Side-chain replacements in a minibinder against a NUDIX protein

A phenylalanine on a surface loop marked one edge of the binding site on this target, a NUDIX domain-containing protein from Bacillales. Beside it lay a group of arginines and a patch formed by leucine and proline. The binder was a helical protein of 69 residues. Nothing was measured in a laboratory: every structure was computed, and each effect was judged from the predicted interface.

Target sequence: MRNRGSVILIDQNRIALIKRVRSGQTYYVFPGGGIEPHETPEEAAKREAFEELGIRVELGELFTTDYFDGKQYFYLAHRVSGVFGSGQGDEFKQGDNRGSYEPVWLKISELPQHNVLPEEVAQKLYQQGEAICSISMGTKSN

Starting binder: MSLSKYSKKAIKLFKEFAKLYEKDPEEFKKLIKENPEVKKLFNSFLVQYGDEDITAEEIIKLLEKELNQ

The two are predicted to dock like this:
Amino acid sequence: MRNRGSVILIDQNRIALIKRVRSGQTYYVFPGGGIEPHETPEEAAKREAFEELGIRVELGELFTTDYFDGKQYFYLAHRVSGVFGSGQGDEFKQGDNRGSYEPVWLKISELPQHNVLPEEVAQKLYQQGEAICSISMGTKSN
Amino acid sequence: MSLSKYSKKAIKLFKEFAKLYEKDPEEFKKLIKENPEVKKLFNSFLVQYGDEDITAEEIIKLLEKELNQ
């Protein structure tokens, strides 16, 4: 059992995801990971975004939660600094039991064309599509 | 509450398929495709544990714990 902090990192109409291939299964997850002791869900989400993407983020609202053997938090986010995918290129070629790992951008309109998980989070994001992009941009400029 | 949203039948079936997950991924893929509730359970597992070095035996142990509760 572990809790997880994850980000829904938005740039215009695109969402940052991690493409995974593990044991012949291809799927996409939101950048994130386990919440460490004495860490808030927000701190974990920011730390994991930096570790996995090379991106420092500012969090917006808690978009939703999910639950499977622990609570999973999904925060709206935008990039503050860093270069997407920096320092991540060669680790996927090492081969281990955790499989491959690739940071990618997908358009919100294309989410149903991919195995994006959790399915309920991806569906909610797709259904809100254009509105979520406007809210994220509007709340940060003012 | 963790796995309570899945039927015990789906959990038992996933436990039976979990041995294939690492040893015969193509056969596992066929079996979960034919069993949508098991596919959803497997997808939830991927979100929670896909970034961990977790074995089929550890997956089976977690499922057995849930079945006995």
């Amino acid at each position: 059992m572990r809790n997880r902090g994850s980000v829904i990192l938005i740039d215009q109409n695109r969402i940052a995801l991690i493409k995974r291939v593990r044991s012949g299964q291809t799927y996409y997850v939101f950048p994130g990971g386990g919440i460490e002791p004495h860490e808030t869900p927000e701190e974990a989400a920011k730390r994991e975004a930096f570790e996995e993407l090379g991106i420092r983020v500012e969090l917006g609202e808690l978009f939703t939660t999910d639950y499977f053997d622990g609570k999973q938090y999904f925060y709206l986010a935008h990039r503050v600094s860093g270069v997407f995918g920096s320092g991540q290129g060669d680790e996927f070629k090492q081969g281990d039991n955790r499989g491959s790992y690739e940071p990618v951008w997908l358009k919100i309109s294309e989410l149903p064309q991919h195995n994006v998980l959790p399915e309920e989070v991806a569906q909610k994001l797709y259904q809100q599509g254009e509105a979520i992009c406007s809210i994220s941009m509007g709340t940060k400029s003012n | 509450m963790s796995l309570s949203k899945y039927s015990k039948k789906a959990i038992k079936l996933f436990k039976e398929f979990a041995k294939l997950y690492e040893k015969d991924p193509e056969e596992f893929k066929k079996l979960i495709k034919e069993n949508p509730e098991v596919k959803k359970l497997f997808n939830s597992f991927l979100v929670q544990y896909g970034d961990e070095d977790i074995t089929a035996e550890e997956i089976i142990k977690l499922l057995e714990k849930e079945l006995n509760q």

Each variant was built from the best design so far, called the parent sequence, and compared with it. Replacements always refer to the binder.

The first variant carried S2K/A10S/Q48K/E52K. In the binder, Ser2 lay against the target's Tyr67 and Asp69, and Ala10 made no lasting contact. Gln48, in helix 3, hydrogen-bonded to the target's Arg2, Phe68, Asp69 and Gln72, while Glu52 formed a salt bridge with that arginine. The set was predicted to diminish binding greatly. The complex could no longer be placed reliably, and no single replacement could be blamed.

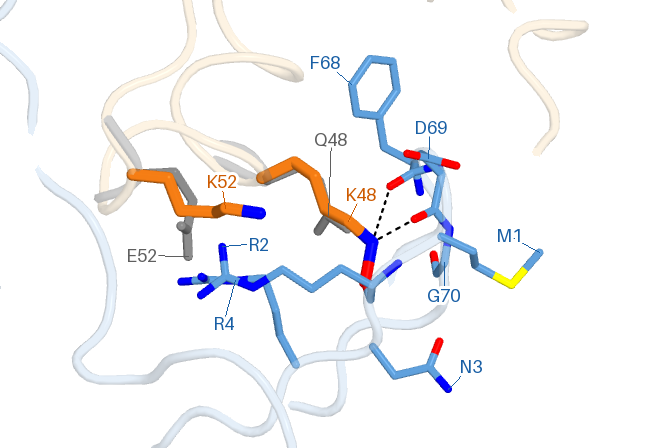
Q48K and E52K near the target's Arg2, Arg4, Phe68 and Asp69, with old side chains gray, new ones orange and target residues blue. These views use one predicted model apiece and draw its polar contacts as dashes; the text follows the consensus of the predictions, so the two can differ.

S2K/S44Q/V47I/I54V altered Ser2 along with Ser44, which rested on the target's Phe68. Val47 touched the target's Leu117 and Pro118, and the backbones of Val47 and Ile54 bonded to its Arg4 and Arg22, respectively. This variant was expected to hurt badly. Ile47 kept the nonpolar contacts but lost the backbone bond, and Gln48 let go of the target's Gln72, suggesting that helix 3 sat less well.

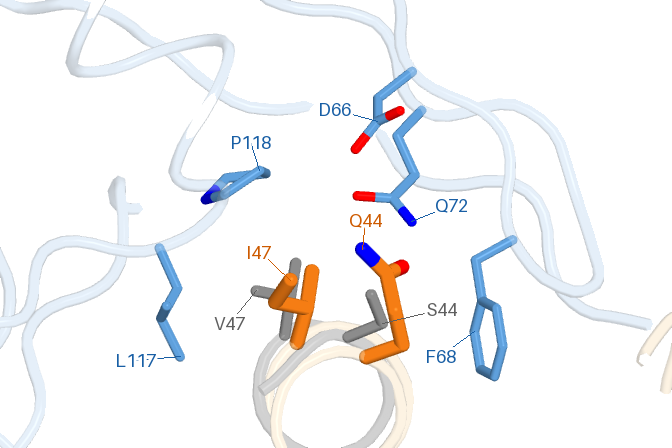
V47I and S44Q with the target's Phe68, Leu117 and Pro118.

D51N removed the charge from an aspartate that paired with the target's Arg2 and Arg4. It was predicted to diminish binding. Asn51 merely rested against the target's Arg20. An amide is about the size of a carboxylate, so the missing charge was the likely cause.

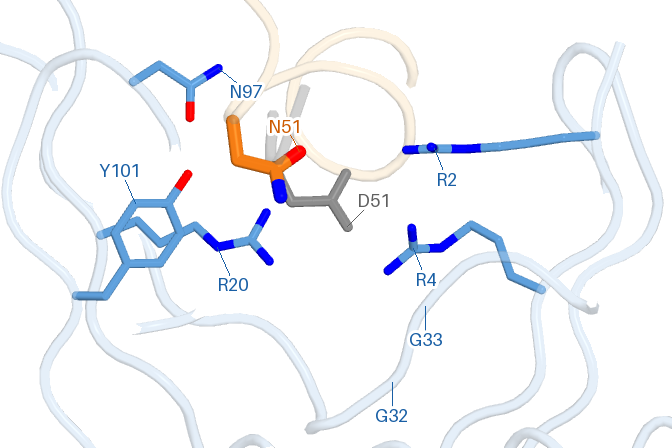
D51N among the target's Arg2, Arg4 and Arg20.

Y21M replaced a helix 1 tyrosine that leaned on the target's Ser23. The change was expected to help, and it entered the parent sequence. Met21 only grazed the serine. A flexible chain may have fitted beside this loop more easily than a ring, although the contacts offered no clear explanation.

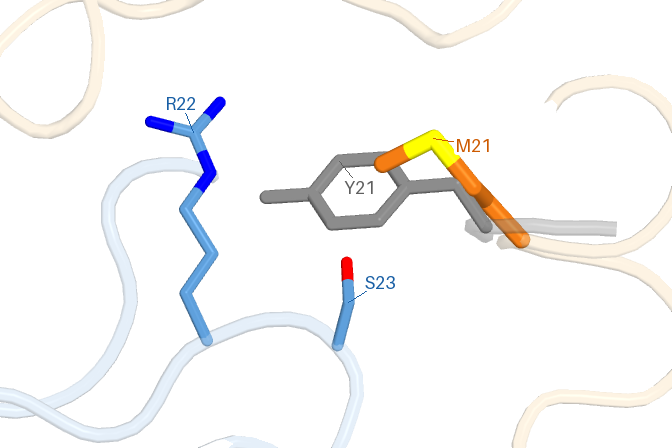
Y21M beside the target's Arg22 and Ser23.

In K40S/L41I/Y49F/G50P, all the replacements fell in helix 3. Lys40 had brushed the target's Glu119, Leu41 had touched its Phe68, Tyr49 had hydrogen-bonded to its Asp69, and the backbones of Tyr49 and Gly50 had bonded to its Arg22. Predicted binding fell. The binder shifted, and none of the new residues held a steady contact. Phenylalanine lacks the tyrosine hydroxyl and proline restricts the backbone, so either could have contributed.

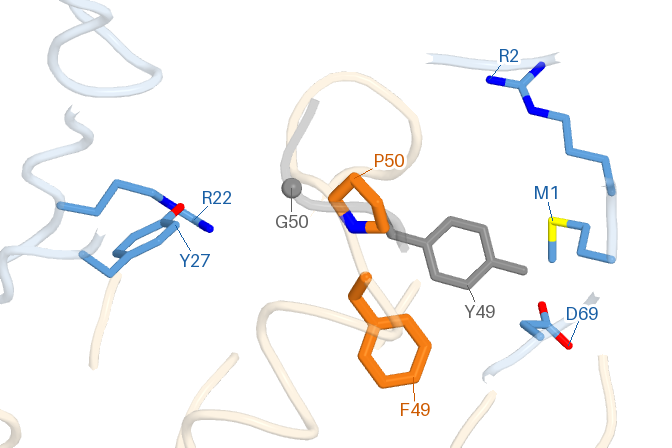
Y49F and G50P near the target's Arg2, Arg22 and Asp69.

Y49V put a small, branched residue in place of the tyrosine that met the target's Asp69 and Arg22. A large loss of binding was predicted, and no dependable arrangement of the complex emerged. Valine probably could not reach the aspartate, and it had no hydroxyl to offer.

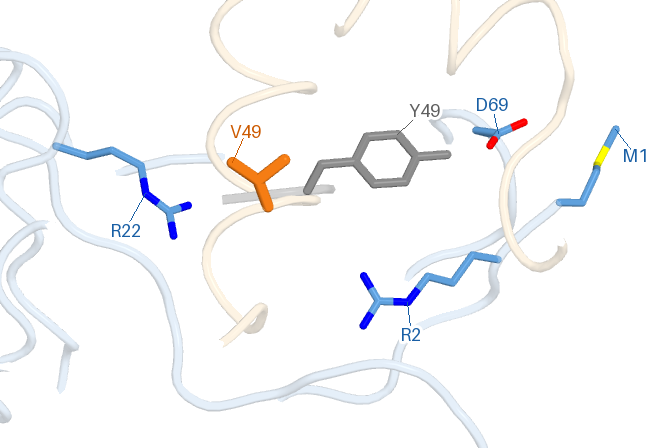
Y49V with the target's Met1, Arg2, Arg22 and Asp69.

E52K, now alone, reversed the charge of the glutamate paired with the target's Arg2. It was predicted to boost binding and was carried forward. Lys52 still lay against the arginine despite their like charges, so local electrostatics did not explain the gain. Compensation may have come from helix 1, where Glu22 gained a salt bridge to the target's Arg22 and Met21 a backbone bond to its Ser23.

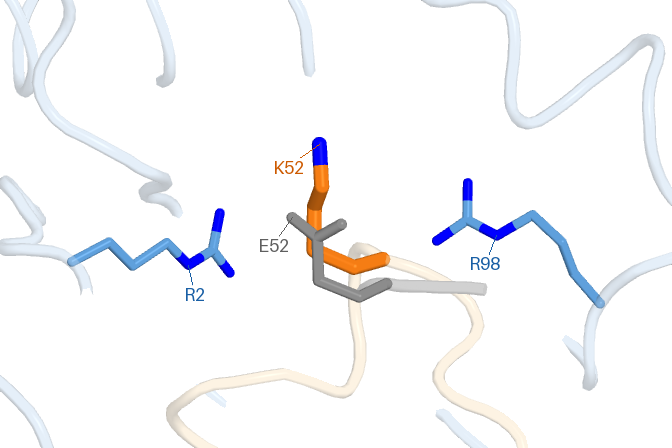
E52K beside the target's Arg2 and Arg98.

L3H changed a leucine in the binder's N-terminal loop that packed against the target's Phe68. This was expected to hurt. His3 made no persistent contact, and the new helix 1 bonds disappeared. The more polar ring was presumably a poorer partner for phenylalanine.

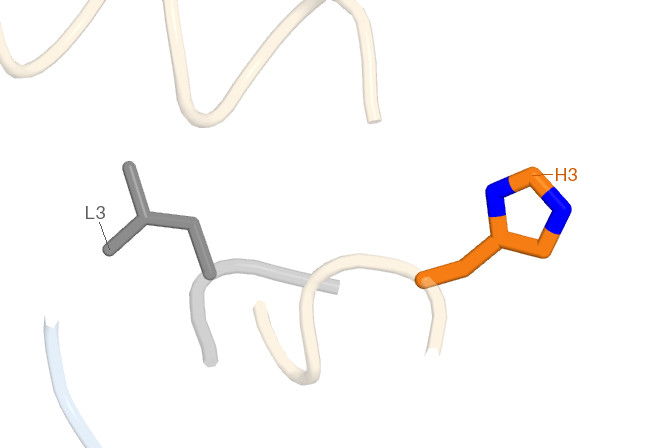
L3H, with the old binder laid onto the new pose and no target residue near enough to draw.

The variant L41V/Q48Y/K52Y/A56L changed Leu41 on the target's Phe68, Gln48 with its many hydrogen bonds, Lys52 beside the target's Arg2, and Ala56, which skimmed its Arg22. Binding was predicted to drop sharply. Tyr52 hydrogen-bonded to the arginine, but Val41 and Leu56 were out of contact, and Tyr48 packed without any of the glutamine's bonds. That lost network was a plausible cause, though it was not tested separately.

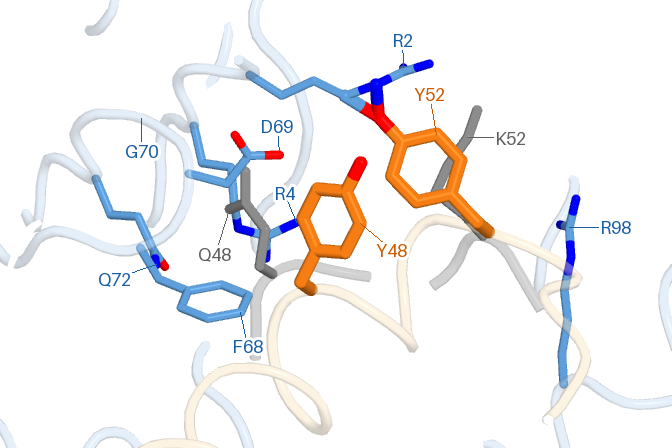
Q48Y and K52Y near the target's Arg2, Phe68, Asp69 and Gln72.

S2K/N35Y/V47I/I54V revisited Ser2, Val47 and Ile54, which touched the target's Asp69, Leu117 and Arg22, respectively, and also changed the noncontacting Asn35. It was expected to hurt severely. Lys2 made only glancing contact, and the bonds from position 47 to the target's Arg4 and from Gln48 to its Gln72 were again lost. Because S2K, V47I and I54V had appeared together both times, their effects remained entangled.

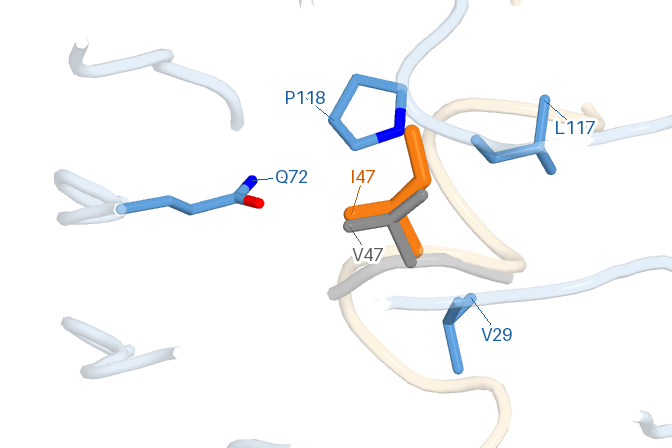
V47I with the target's Val29, Gln72, Leu117 and Pro118.

S44G removed the small side chain that rested on the target's Phe68. The replacement was predicted to diminish binding markedly. Gly44 hardly reached the ring, and the binder's Met21, Glu22 and Pro25 lost contacts with the target's Arg22 and Ser23. In this parent sequence, glycine may have loosened the helix as well as the packing.

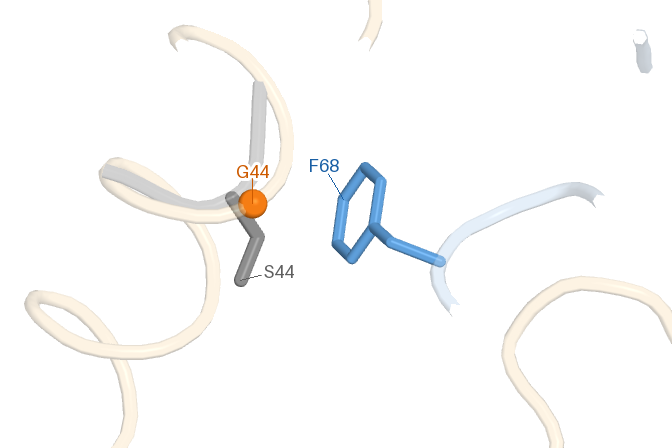
S44G next to the target's Phe68.

K65E reversed a charge in helix 4, at a position with no regular target contact. Predicted binding was essentially unchanged, and the parent sequence was retained. Glu65 likewise stayed clear of the target, which probably explained the indifference.

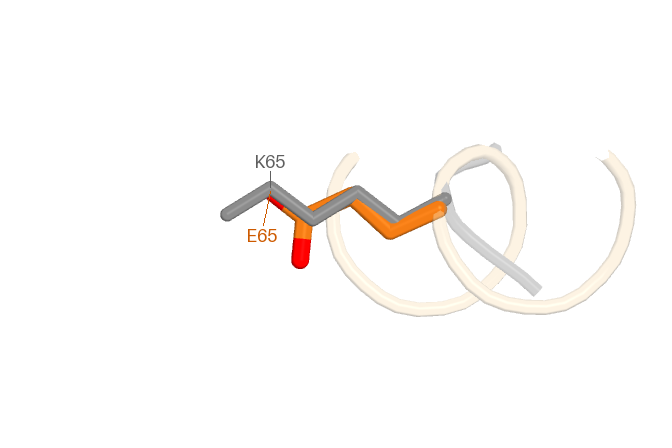
K65E, with no target residue close enough to be shown.

E22D shortened the binder glutamate that paired with the target's Arg22. It was expected neither to help nor to hurt, and was not adopted. Asp22 kept the salt bridge, so either length apparently sufficed.

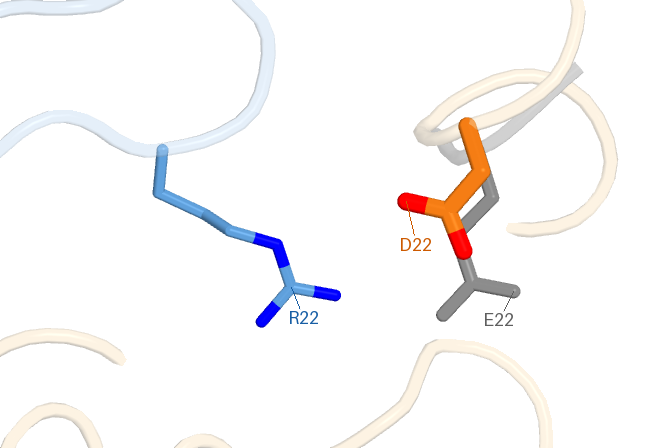
E22D and the target's Arg22.

S2N/E22R/P25R/S44A changed that same glutamate, together with Pro25 on the target's Ser23 and with Ser2 and Ser44 near its Phe68. The combination was predicted to diminish binding. Ala44 still packed and Arg25 touched the target's Ser23 and Gly24, but Asn2 lost the serine's hydrogen bond and the salt bridge from position 22 vanished. These losses may have outweighed the gains.

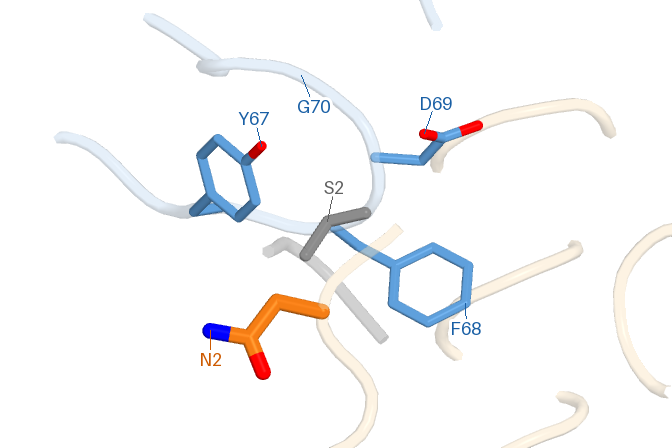
S2N near the target's Tyr67, Phe68 and Asp69.

K29Q/I32L/F42Y/S44G changed Lys29, which brushed the target's Gly24 and Gln25, Ile32 and Phe42, which packed against that glutamine, and Ser44 on its Phe68. This set was expected to help and became the new parent sequence. Gln29 hydrogen-bonded to the backbone of the target's Ser23, and Tyr49 gained packing on its Arg2 and Asp69. Leu32 lost contact, while Tyr42 and Gly44 touched only lightly. Since S44G alone had been strongly unfavorable, its effect appeared to depend on the accompanying replacements, none of which could be credited individually.

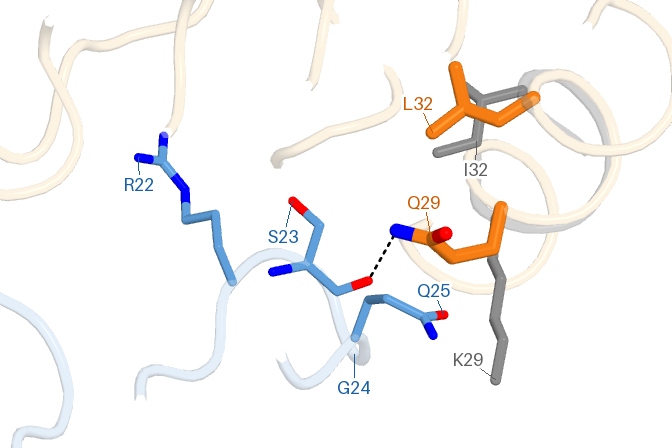
K29Q and I32L beside the target's Ser23, Gly24 and Gln25.

In S2G/F45Y/D51V/D53E, the outgoing Ser2 grazed the target's Tyr67 and Phe45 lay on its Phe68. Asp51 paired with the target's Arg2 and Arg4, and Asp53 with its Arg22. The prediction was for greatly diminished binding. Tyr45 kept its packing and Glu53 paired with the target's Arg20 and Arg22, but Val51 traded its salt bridges for contacts with the target's Ile18, Arg20 and Glu52. As with D51N, the loss of charge was a likely contributor.

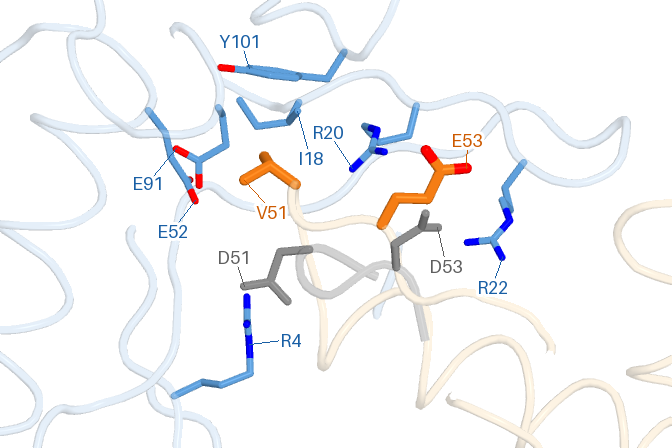
D51V and D53E among the target's Arg4, Ile18, Arg20, Arg22 and Glu52.

D51N was then tried in the current parent sequence, where the aspartate still bridged the target's Arg2 and Arg4. Once more it was expected to hurt. Asn51 managed a hydrogen bond to the target's Arg2, but neighboring Tyr49 lost several contacts. A neutral hydrogen bond seemed an inadequate substitute for the ion pairs.

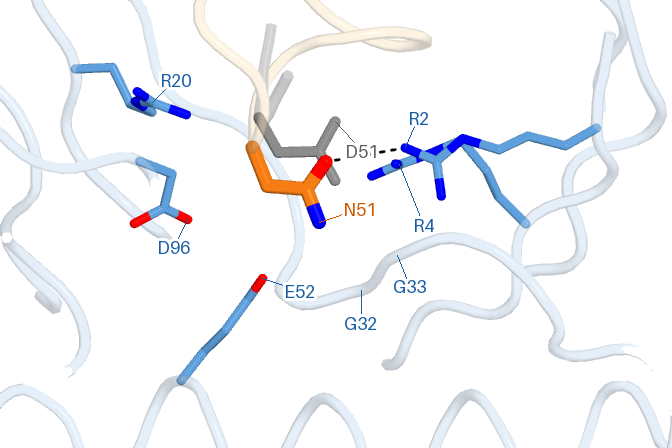
D51N with the target's Arg2, Arg4 and Arg20.

L46I moved the branch point of a helix 3 side chain that touched the target's Arg22, Tyr27 and Leu117. This was predicted to diminish binding. Ile46 reached only the tyrosine, suggesting that shape mattered here in addition to hydrophobicity.

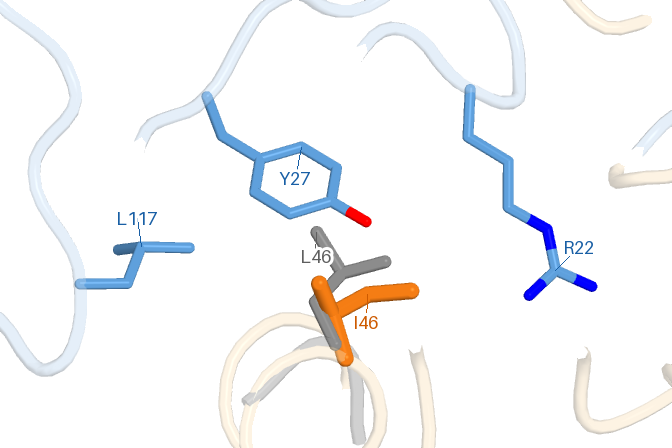
L46I with the target's Arg22, Tyr27 and Leu117.

G50E added an acidic side chain where glycine had made a backbone bond to the target's Arg20. It was expected to hurt considerably. Glu50 kept that bond and paired with the target's Arg4, but it approached the target's Glu52, while binder Asp51 came near the target's Glu48. Leu46 and Tyr49 also lost contacts. Crowding and repulsion probably outweighed the new salt bridge.

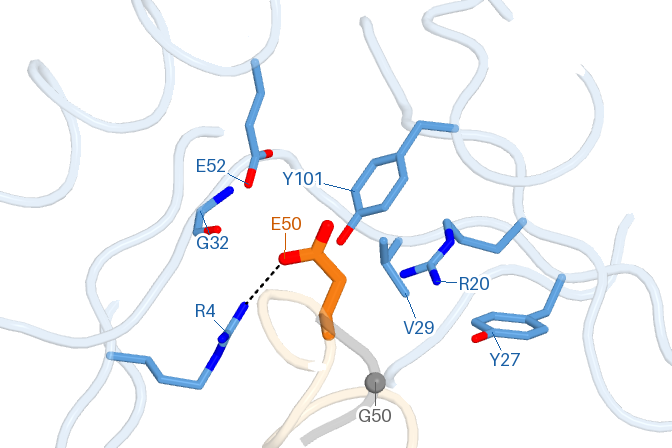
G50E among the target's Arg4, Arg20, Val29 and Glu52.

The best design overall carried Y21M/K29Q/I32L/F42Y/S44G/E52K. It was predicted to bind far better than the starting binder, with a confidently modelled interface.

Final binder: MSLSKYSKKAIKLFKEFAKLMEKDPEEFQKLLKENPEVKKLYNGFLVQYGDKDITAEEIIKLLEKELNQ

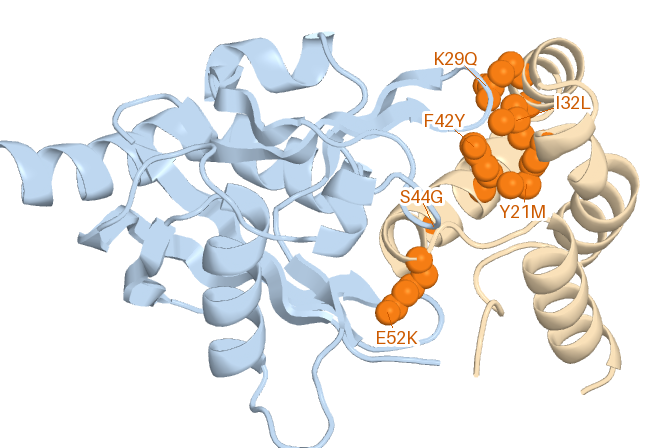
The final complex, with the target pale blue, the binder pale orange and side chains that differ from the start as orange spheres.

The predictions favored an interface carried by helix 3 of the binder. Single replacements supported leucine at 46 against the target's Tyr27 and Leu117, tyrosine at 49 beside its Asp69, glycine at 50, and aspartate at 51 to pair with its Arg2 and Arg4. Val47 and the hydrogen-bonding Gln48 also seemed worth keeping, though they were changed only in combinations. The target's Phe68 appeared to want nonpolar partners, namely Leu3 and, less directly supported, Leu41 and Phe45. Near the target's Ser23, methionine was favored over tyrosine at 21, and Gln29 supplied a hydrogen bond as part of a favorable set.

The predictions argued against neutralizing position 51, shrinking 49, adding a side chain as large as glutamate at 50, or using isoleucine at 46. Glycine at 44 was favored only with its companion replacements. Even at this arginine-rich site, negative charge was not expected to help everywhere: it was favored at 51, whereas lysine was preferred to glutamate at 52.